Q: The target is a DUF1842 domain-containing protein from Betaproteobacteria, and the sequence shown may be only one domain of it. The binder is a 70-residue minibinder.

Target sequence: MAAHTASASFTDAIYAISASLPATYDAAGYGATAMTYTTIGSVESFMAYGSKRNINKFSPIKGAVEKTKGAPDYGDGDLVVADIPADAGQIILAAAELSPNHYSMKITYSDGEVHYLDVIVAGWQMSSGKEGDTMKRTANLGICKKPVIVAAP

Starting binder: DPDEIVLKILDAQRKALERQLRQAMRAVDSSDSSSDRSRALGAIRNLRKQLEFMRSAMAAAREYLRRRRS

The two are predicted to dock like this:
């Protein structure tokens, strides 16, 4: 499994979205030219994602608490942008909320490592801000498949 | 016009998928082995699913843009 070779910043990453599904859920499928990723402008923060499993607990009458692993969950959370109504990536993201379909995301980190995500968009909310705050939008995302990681060249 | 750009992006993706589907259909006709034929038939199934999703995504984009204008 590829990993970051140096410290990377999420604020320097390029986030892009595609309305297409990959032919295969691996680097070749997600990376195909037909996927046509559109950059999402002005991303301010992105959720944690990756493999996580609930820990199921059983307390026998005698002995230590027993534990087993649950099914994998790849994360639910938020993508926050500064609201730019004319940004093509934000328009596609907002439209994804109106669709039951999965969309594909490509995240390119500053060291060149790429992560591909299968997402659903469950919200497109205006941030309630303090007076004077920049207008923001929050997309509520669910990560539906194991992220595909491609090492930096 | 940014709204038109999004619709053009999605339409170009749809057309590219339709071209790939036609190519996969021709590959079925020319396949020499059951393995090659099976792979090509799988590609057709995947491309048809992708096209259905693309048409739905285009409809969602049009609906979002309609709501935003009103």

Where on the target does the binder sit, and how are outcomes judged?

A: The site is mostly small and greasy. Its core is a helical stretch with Ala88, Ile91, Ile92, Ala94, Ala95, Ala96 and Leu98, flanked by Tyr103 and Trp124 on strands. Loops form the rim: Ala19 to Ala23, Thr33 to Thr38, Pro85, Ala86 and Asn101. Two binder helices cover it. In helix 1, Val6 rests on target Ala88 and Ile91, while Gln13 reaches the Thr36 loop. In helix 2, Phe53 covers Leu21 and Asn101, Tyr64 covers Ile91, Ala94 and Ala95, and Arg68 hydrogen-bonds to the backbone of Pro85. Everything here is computed, not measured: the structures are models, and a structure prediction model's score for the interface, rather than a laboratory assay, settles each outcome.

Q: The first candidate carries A57L, in the middle of binder helix 2. What does the larger side chain do?

A: It ranks far lower than the start, so Ala57 stays. In the starting model, Ala57 sits against target Tyr103. With leucine, the model no longer places the binder reliably, so there are no new contacts to interpret. Leucine is much bulkier than alanine, and crowding may be the problem, though the prediction can't confirm it.

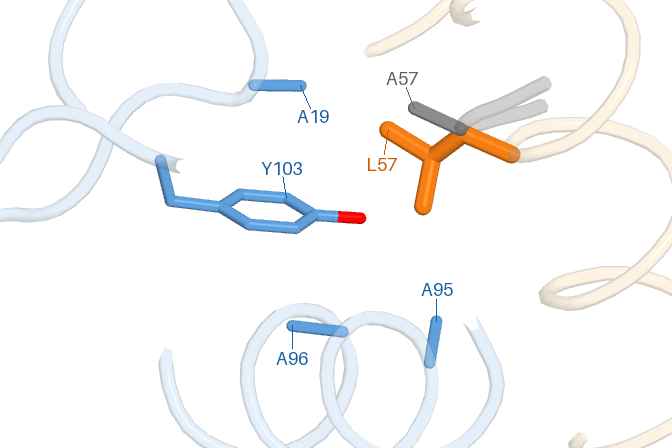
Close-up of A57L near target Ala19, Ala95, Ala96 and Tyr103, with the old side chain in gray, the new one in orange and the target's residues in blue. Only one of the repeated predictions is pictured each time, with dashes for its possible hydrogen bonds; the text follows the consensus of the predictions, so the two can differ.

Q: Next, Q20E/Q50N, one change in each helix, made on the starting design. How does the pair fare?

A: The modelled interface improves, and both changes are carried forward into the running best. Gln20 makes only slight contact with target Ala34, whereas Glu20 rests firmly against it. Gln50 grazes Leu21 and Ala23; Asn50 packs on Leu21 and its side chain hydrogen-bonds to that residue's backbone. The shorter amide may suit this loop better, but the two changes arrive together, so neither can claim the gain.

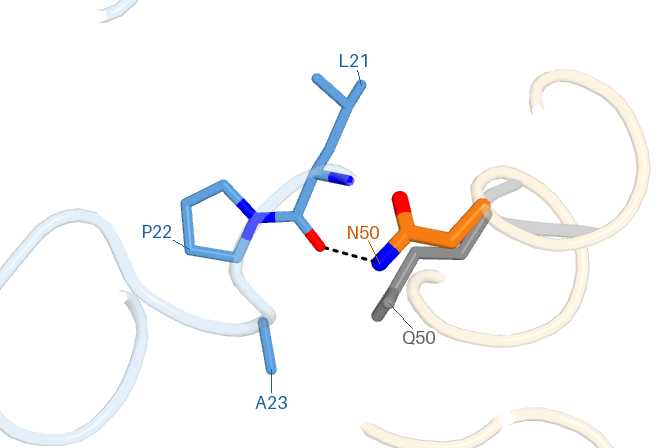
Close-up of Q50N beside target Leu21, Pro22 and Ala23.

Q: On that running best, N50G/A57V/R67M alters three positions in helix 2. What happens?

A: This candidate ranks far lower, and none of its changes is kept. Asn50 holds the backbone of target Leu21, Ala57 lightly touches Ala19, Asn101 and Tyr103, and Arg67 brushes Leu98. The variant has no dependable predicted placement, so its contacts can't be compared. Glycine has no side chain to make Asn50's hydrogen bond, which may contribute, but the three changes can't be separated.

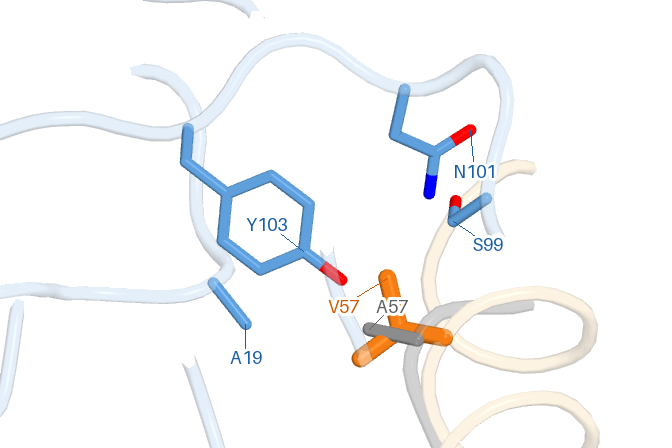
Close-up of A57V near target Ala19, Ser99, Asn101 and Tyr103.

Q: A57L comes up again, this time alongside Glu20 and Asn50. Is the result different?

A: It still ranks lower than the running best, though not by the large margin seen on the starting design, and Ala57 is retained. This time the pose can be read. Leu57 packs on target Ala19, Ala95 and Tyr103, and binder Leu10 gains contact with Ile92. Against that, Gln13 loses its hydrogen bond to the backbone of Met35, and Phe53's backbone and Ser56 both lose theirs to Asn101. The added greasy contact probably doesn't make up for the lost polar ones.

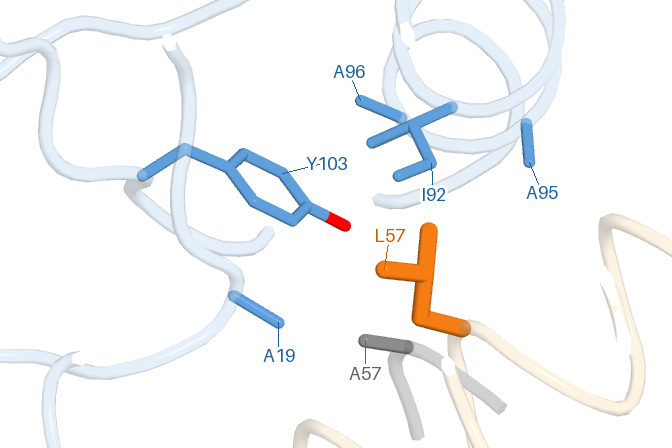
Close-up of A57L near target Ala19, Ile92, Ala95, Ala96 and Tyr103.

Q: A16D puts a charge in helix 1, facing the target's Ala34 loop. What is its effect?

A: Predicted binding is essentially unchanged, and the running best keeps Ala16. Alanine packs on target Ala34; aspartate makes only passing contact with Ala34 and Thr36. The position seems tolerant, perhaps because the small alanine contributes little to begin with.

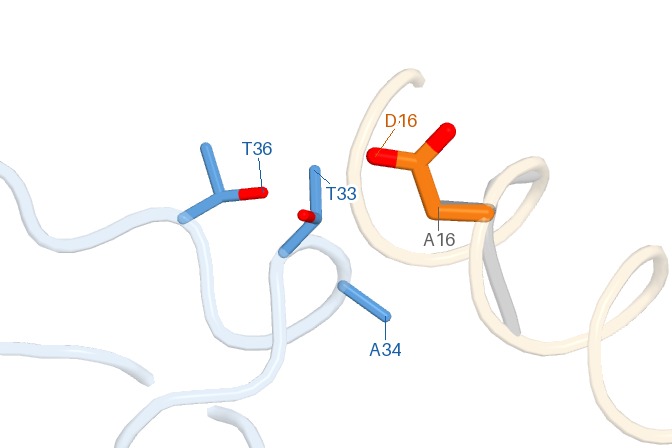
Close-up of A16D near target Thr33, Ala34 and Thr36.

Q: I9D/R68W changes one residue in each helix. How does the model respond?

A: Predicted binding is sharply reduced, and both original residues remain. Ile9 lightly touches target Thr38 and Ala88. Arg68 packs on Pro85 and hydrogen-bonds to its backbone. No trustworthy pose emerges for the variant. Aspartate swaps a greasy side chain for a charged one, while tryptophan gives up arginine's positive charge; either could hurt, and this pair doesn't show which does.

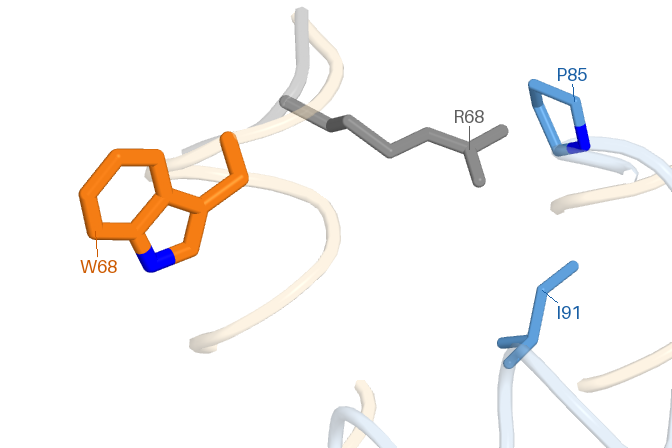
Close-up of R68W near target Pro85 and Ile91.

Q: F53L replaces an aromatic residue in helix 2 with a smaller aliphatic one, over target Leu21 and Asn101. Does that matter?

A: A great deal: the candidate ranks far higher, and Leu53 joins Glu20 and Asn50 in the running best. Leucine still covers Leu21 and Asn101, although residue 53's backbone no longer hydrogen-bonds to Asn101. Elsewhere, Val6 reaches Ile92, Asn46 packs on Ala23, and Gln13 trades its bond to the backbone of Met35 for one with Thr38. Pro2 loses Ala86 and Tyr64 loses Ala95. The smaller side chain may let the helices settle better, since this single change comes with contacts shifting well beyond position 53.

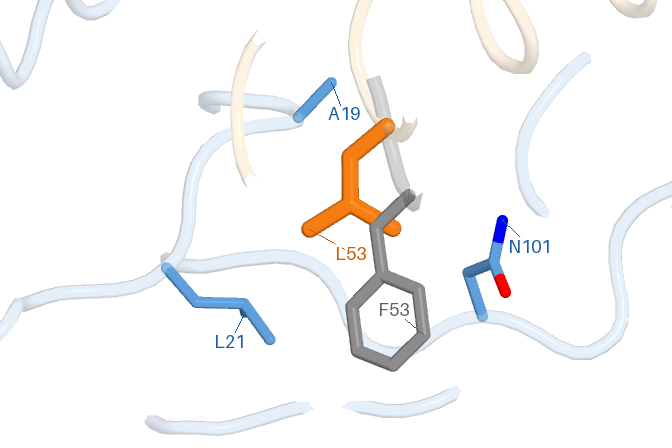
Close-up of F53L near target Ala19, Leu21 and Asn101.

Q: D3F swaps a charge for an aromatic ring near the start of helix 1. What follows?

A: The modelled interface deteriorates, so Asp3 stays. Asp3 barely meets target Pro85, while Phe3 packs on both Pro85 and Ala86. Pro2 also gains Ala86, Leu17 gains Ala34, and Asn46 hydrogen-bonds to the backbone of Leu21. Yet Val6 loses Ile92, Met54 loses Ala19, and Ser56 loses its hydrogen bond to Asn101. A large ring at this edge may win local contact at the expense of the center.

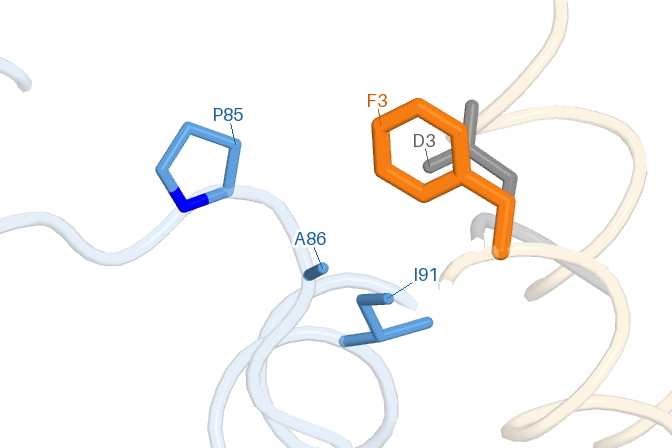
Close-up of D3F near target Pro85, Ala86 and Ile91.

Q: V6I/E20W/A57M enlarges three side chains across the two helices. Does the extra bulk help?

A: No, the candidate ranks far lower, and the running best is untouched. Val6 packs on target Ala88, Ile91 and Ile92, Glu20 lies on Ala34, and Ala57 lightly touches Ala19 and Tyr103. The variant's position can't be predicted with confidence. Too much added volume is a plausible reason, but the three changes share the blame.

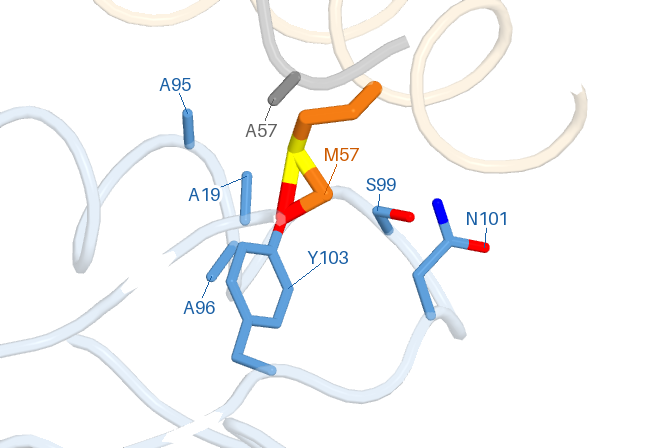
Close-up of A57M near target Ala19, Ala95, Ala96, Ser99, Asn101 and Tyr103.

Q: L53F/A57V/A60S restores the starting phenylalanine and adds two small changes nearby. Where does it rank?

A: Far lower than the running best, which keeps Leu53, Ala57 and Ala60. Those residues cover target Leu21 and Asn101, graze Ala19 and Tyr103, and pack on Ala95, respectively. The variant's modelled placement is too uncertain to read. Serine is more polar than alanine and may suit Ala95 less well, but this combination doesn't isolate any one effect.

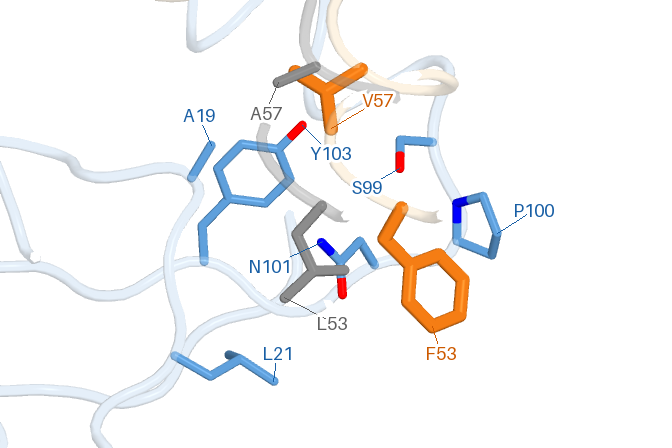
Close-up of L53F and A57V near target Ala19, Leu21, Ser99, Pro100, Asn101 and Tyr103.

Q: Q13L is a single change in helix 1, beside the target's threonine loop. What does a greasy side chain do there?

A: The candidate is predicted to bind much more weakly, and Gln13 is retained. Glutamine packs on target Thr36 and hydrogen-bonds with Thr38. Leucine is similar in size, but its side chain can't hydrogen-bond, which is the likeliest reason for the drop. The variant itself has no reliable pose to check this against.

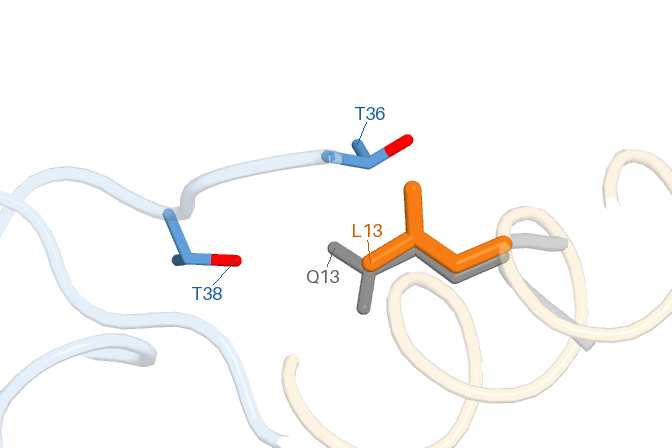
Close-up of Q13L near target Thr36 and Thr38, with the variant laid onto the earlier design's pose.

Q: E63D/Y64R alters two neighbors in helix 2. How is the interface affected?

A: It deteriorates badly in the prediction, and both changes are dropped. Glu63 packs on target Leu98. Tyr64 packs on Ile91, Ala94 and Trp124, with a hydrogen bond to Trp124. The model finds no secure placement for the variant. Replacing an aromatic ring with a charged arginine on such a greasy patch looks unfavorable, though the shortened acid at 63 may also play a part.

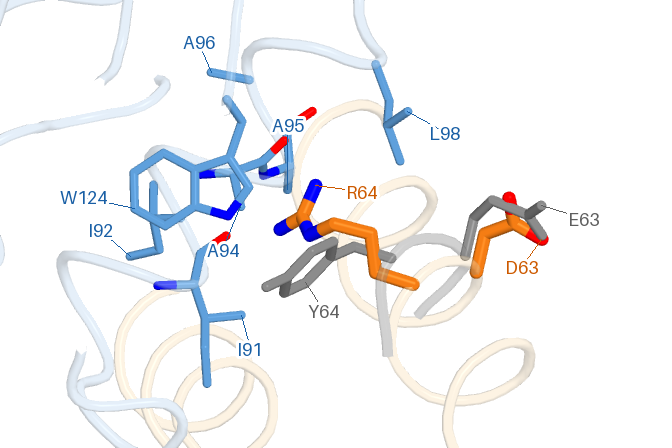
Close-up of Y64R and E63D near target Ile91, Ile92, Ala94, Ala95, Ala96, Leu98 and Trp124, with the variant laid onto the earlier design's pose.

Q: Y64I tests that position by itself, with a side chain that is greasy but not aromatic. Is that enough?

A: It isn't: the candidate ranks far lower, and Tyr64 stays. Ile64 does pack on target Ala94, Ala95 and Leu98, but tyrosine's contacts with Ile91 and Trp124 vanish, along with the hydrogen bond to Trp124. Gln13 also loses Thr38. Isoleucine lacks both the ring and the hydroxyl, so greasiness alone probably can't stand in for tyrosine here.

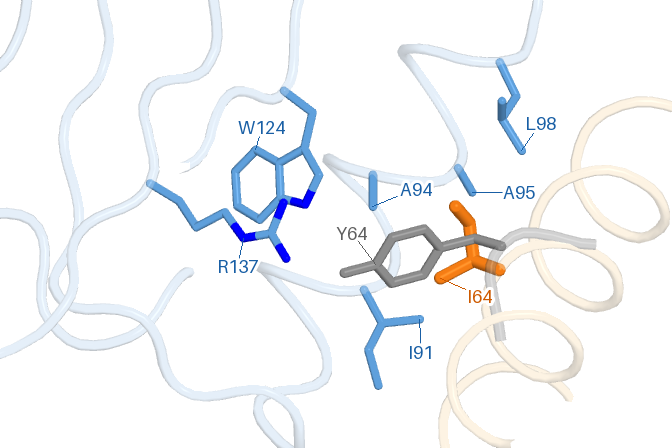
Close-up of Y64I near target Ile91, Ala94, Ala95, Leu98, Trp124 and Arg137.

Q: L53N puts a polar side chain over target Leu21 and Asn101. What is the outcome?

A: Predicted binding is greatly reduced, and Leu53 remains. Asn53 only skims the two residues that leucine covers. Some neighbors gain: Asn46 hydrogen-bonds to the backbone of Ala23, Asn50 packs on Leu21, and Met54 on Ser20. But Val6 loses Ile92, and hydrogen bonds from Gln13 to Thr38 and Tyr64 to Trp124 disappear. A polar amide is probably a poor substitute for leucine against Leu21.

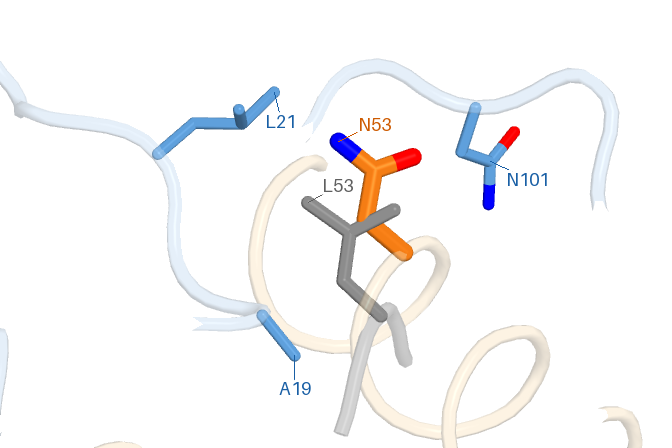
Close-up of L53N near target Ala19, Leu21 and Asn101.

Q: L17I/N50Q/A57G brings together three changes around the loops. How does it compare with the running best?

A: It ranks far lower, and nothing is carried forward. Leu17's light contact with target Ser20 and Ala34 disappears with isoleucine. Gln50 merely grazes Leu21 and Ala34, where Asn50 packs on Ser20 and hydrogen-bonds to Leu21's backbone. Gly57 keeps only a faint touch on Tyr103. Glu20, Gln13 and Tyr64 also lose contacts, with Ala34, Thr38 and Trp124 respectively. The lost hydrogen bond at 50 is a plausible contributor, not a proven one.

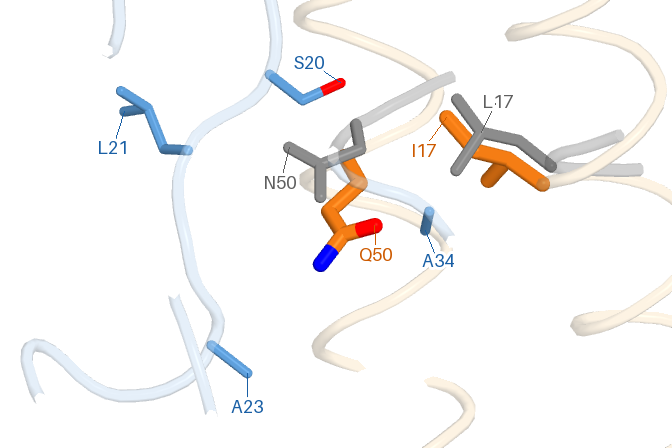
Close-up of N50Q and L17I near target Ser20, Leu21, Ala23 and Ala34.

Q: Q13T/E20F/L53F changes two positions in helix 1 and one in helix 2. Does the binder hold its place?

A: No, the whole pose shifts, and the candidate ranks far lower. Thr13 leaves target Thr36 and Thr38 for Ala95, Phe20 moves from Ala34 to Thr36, and Phe53 lands on Leu98, Ser99 and Pro100 instead of Leu21 and Asn101. Val6, Ser56 and Tyr64 lose contacts too. Two added aromatic rings may favor a different fit, but the cause can't be pinned to one change. The running best stands.

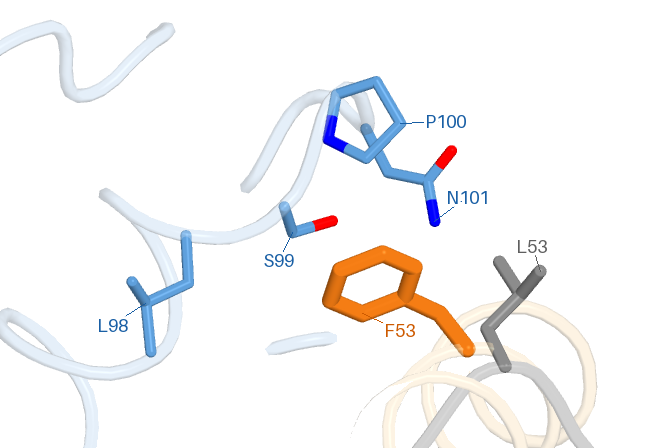
Close-up of L53F near target Leu98, Ser99, Pro100 and Asn101, with the old binder laid onto the new pose.

Q: L65W is a single enlargement late in helix 2, above target Ile91. What does the indole bring?

A: It brings more local contact but a far lower rank, so Leu65 is kept. Trp65 holds Ile91 and adds Pro85. Pro2, Leu17 and Asn46 also gain contacts. However, Arg68 loses its hydrogen bond to the backbone of Pro85, Ser56 loses Asn101, and Val6 loses Ile92. The bulky ring may displace Arg68 from Pro85.

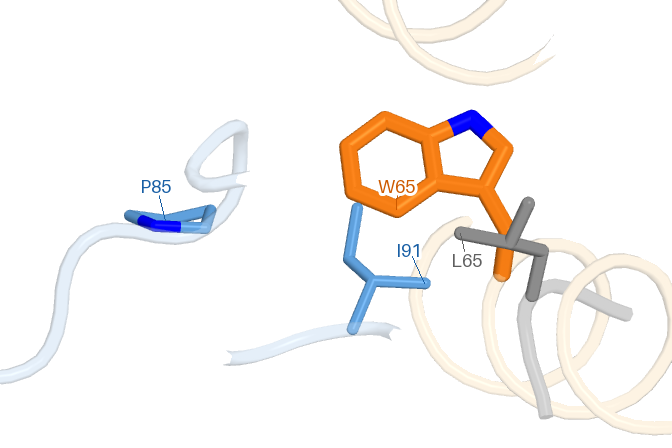
Close-up of L65W near target Pro85 and Ile91.

Q: L17V/L47V/Y64M trims two leucines and replaces the tyrosine with a flexible, greasy residue. What is predicted?

A: Much weaker binding, and all three original residues stay. Leu17 touches target Ser20 and Ala34 only lightly, and Leu47 has no steady target contact, while Tyr64 has the substantial contacts with Ile91, Ala94 and Trp124. The variant gives no clear pose. Methionine lacks tyrosine's ring and hydroxyl, a likely weakness, although the leucine changes could also matter.

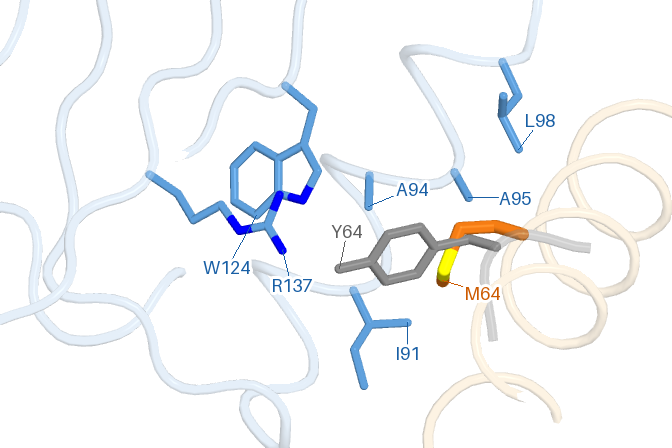
Close-up of Y64M near target Ile91, Ala94, Ala95, Leu98, Trp124 and Arg137.

Q: Q13D/A57L/A61V combines an acid in helix 1 with two larger greasy residues in helix 2. Where does this leave the design?

A: It ranks higher, and all three changes enter the running best. Asp13 packs on target Thr36 and hydrogen-bonds with it, replacing glutamine's bond with Thr38. Leu57 packs on Ala19, Ile92 and Tyr103, and Val61 turns a light touch on Ile91 and Ala95 into firm packing. Asn46 also hydrogen-bonds to the backbone of Leu21. The price is Glu63's contact with Leu98 and Tyr64's with Trp124. Added greasy contact at the center probably helps, but the trio can't be split, and A57L alone ranks lower in both earlier backgrounds.

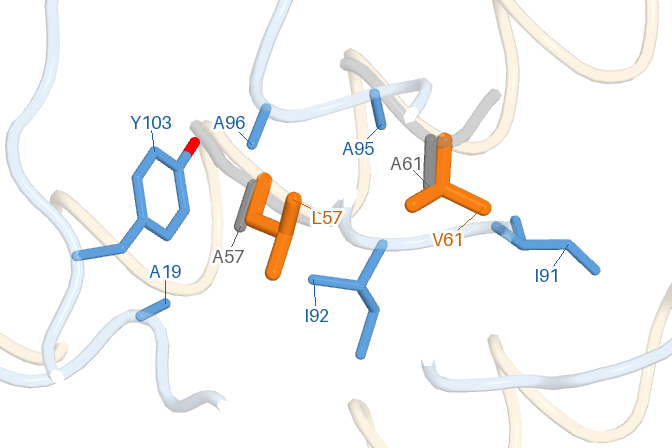
Close-up of A57L and A61V near target Ala19, Ile91, Ile92, Ala95, Ala96 and Tyr103.

Q: Which design is the overall best, and what does it look like?

A: It is this last candidate, which carries Q13D/Q20E/Q50N/F53L/A57L/A61V relative to the start. It ranks far higher than the starting design, and its predicted interface is confident.

Final binder: DPDEIVLKILDADRKALERELRQAMRAVDSSDSSSDRSRALGAIRNLRKNLELMRSLMAAVREYLRRRRS

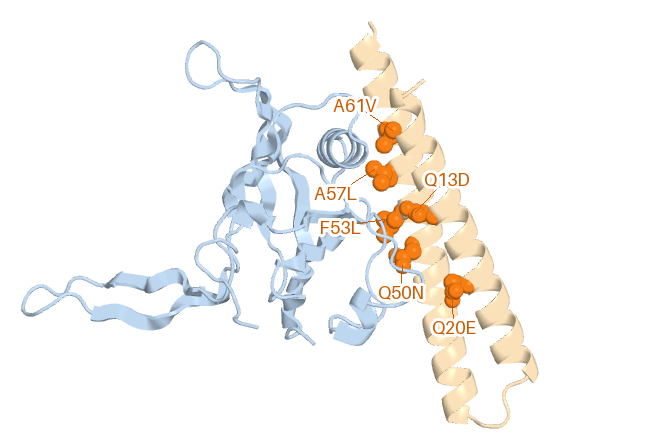
The whole final complex, with the target in pale blue, the binder in pale orange and the side chains that differ from the start as orange spheres.

Q: What, then, does this target want from a binder?

A: The predictions favor a greasy center of well-fitted, mostly modest side chains, with polar residues at the loops. Position 53 gives the clearest lesson: leucine beats phenylalanine and asparagine in single changes, covering target Leu21 and Asn101. Position 64 favors tyrosine over Ile91 and Ala94; isoleucine alone fails, and arginine and methionine fail in combinations. The contact with Trp124 isn't essential, since the final design lacks it.

At 13, facing the threonine loop, a side chain that can hydrogen-bond is favored. Glutamine works, leucine alone does not, and aspartate appears in the best design, though threonine falls in a mixed candidate. Asparagine at 50, bonding to Leu21's backbone, and glutamate at 20, beside Ala34, look favorable, but they enter together.

Position 57 depends on its surroundings: leucine succeeds only alongside Asp13 and Val61, so it is best tested with its partners. Val6, Leu65 and Arg68 are worth keeping, the first and last with less certainty because their replacements are tested only in mixtures. The things to avoid are a polar residue at 53, the loss of tyrosine at 64, and large aromatic rings at 3 or 65, where extra local contact comes with a lower predicted rank. A new contact is worth having only if the rest of the interface holds.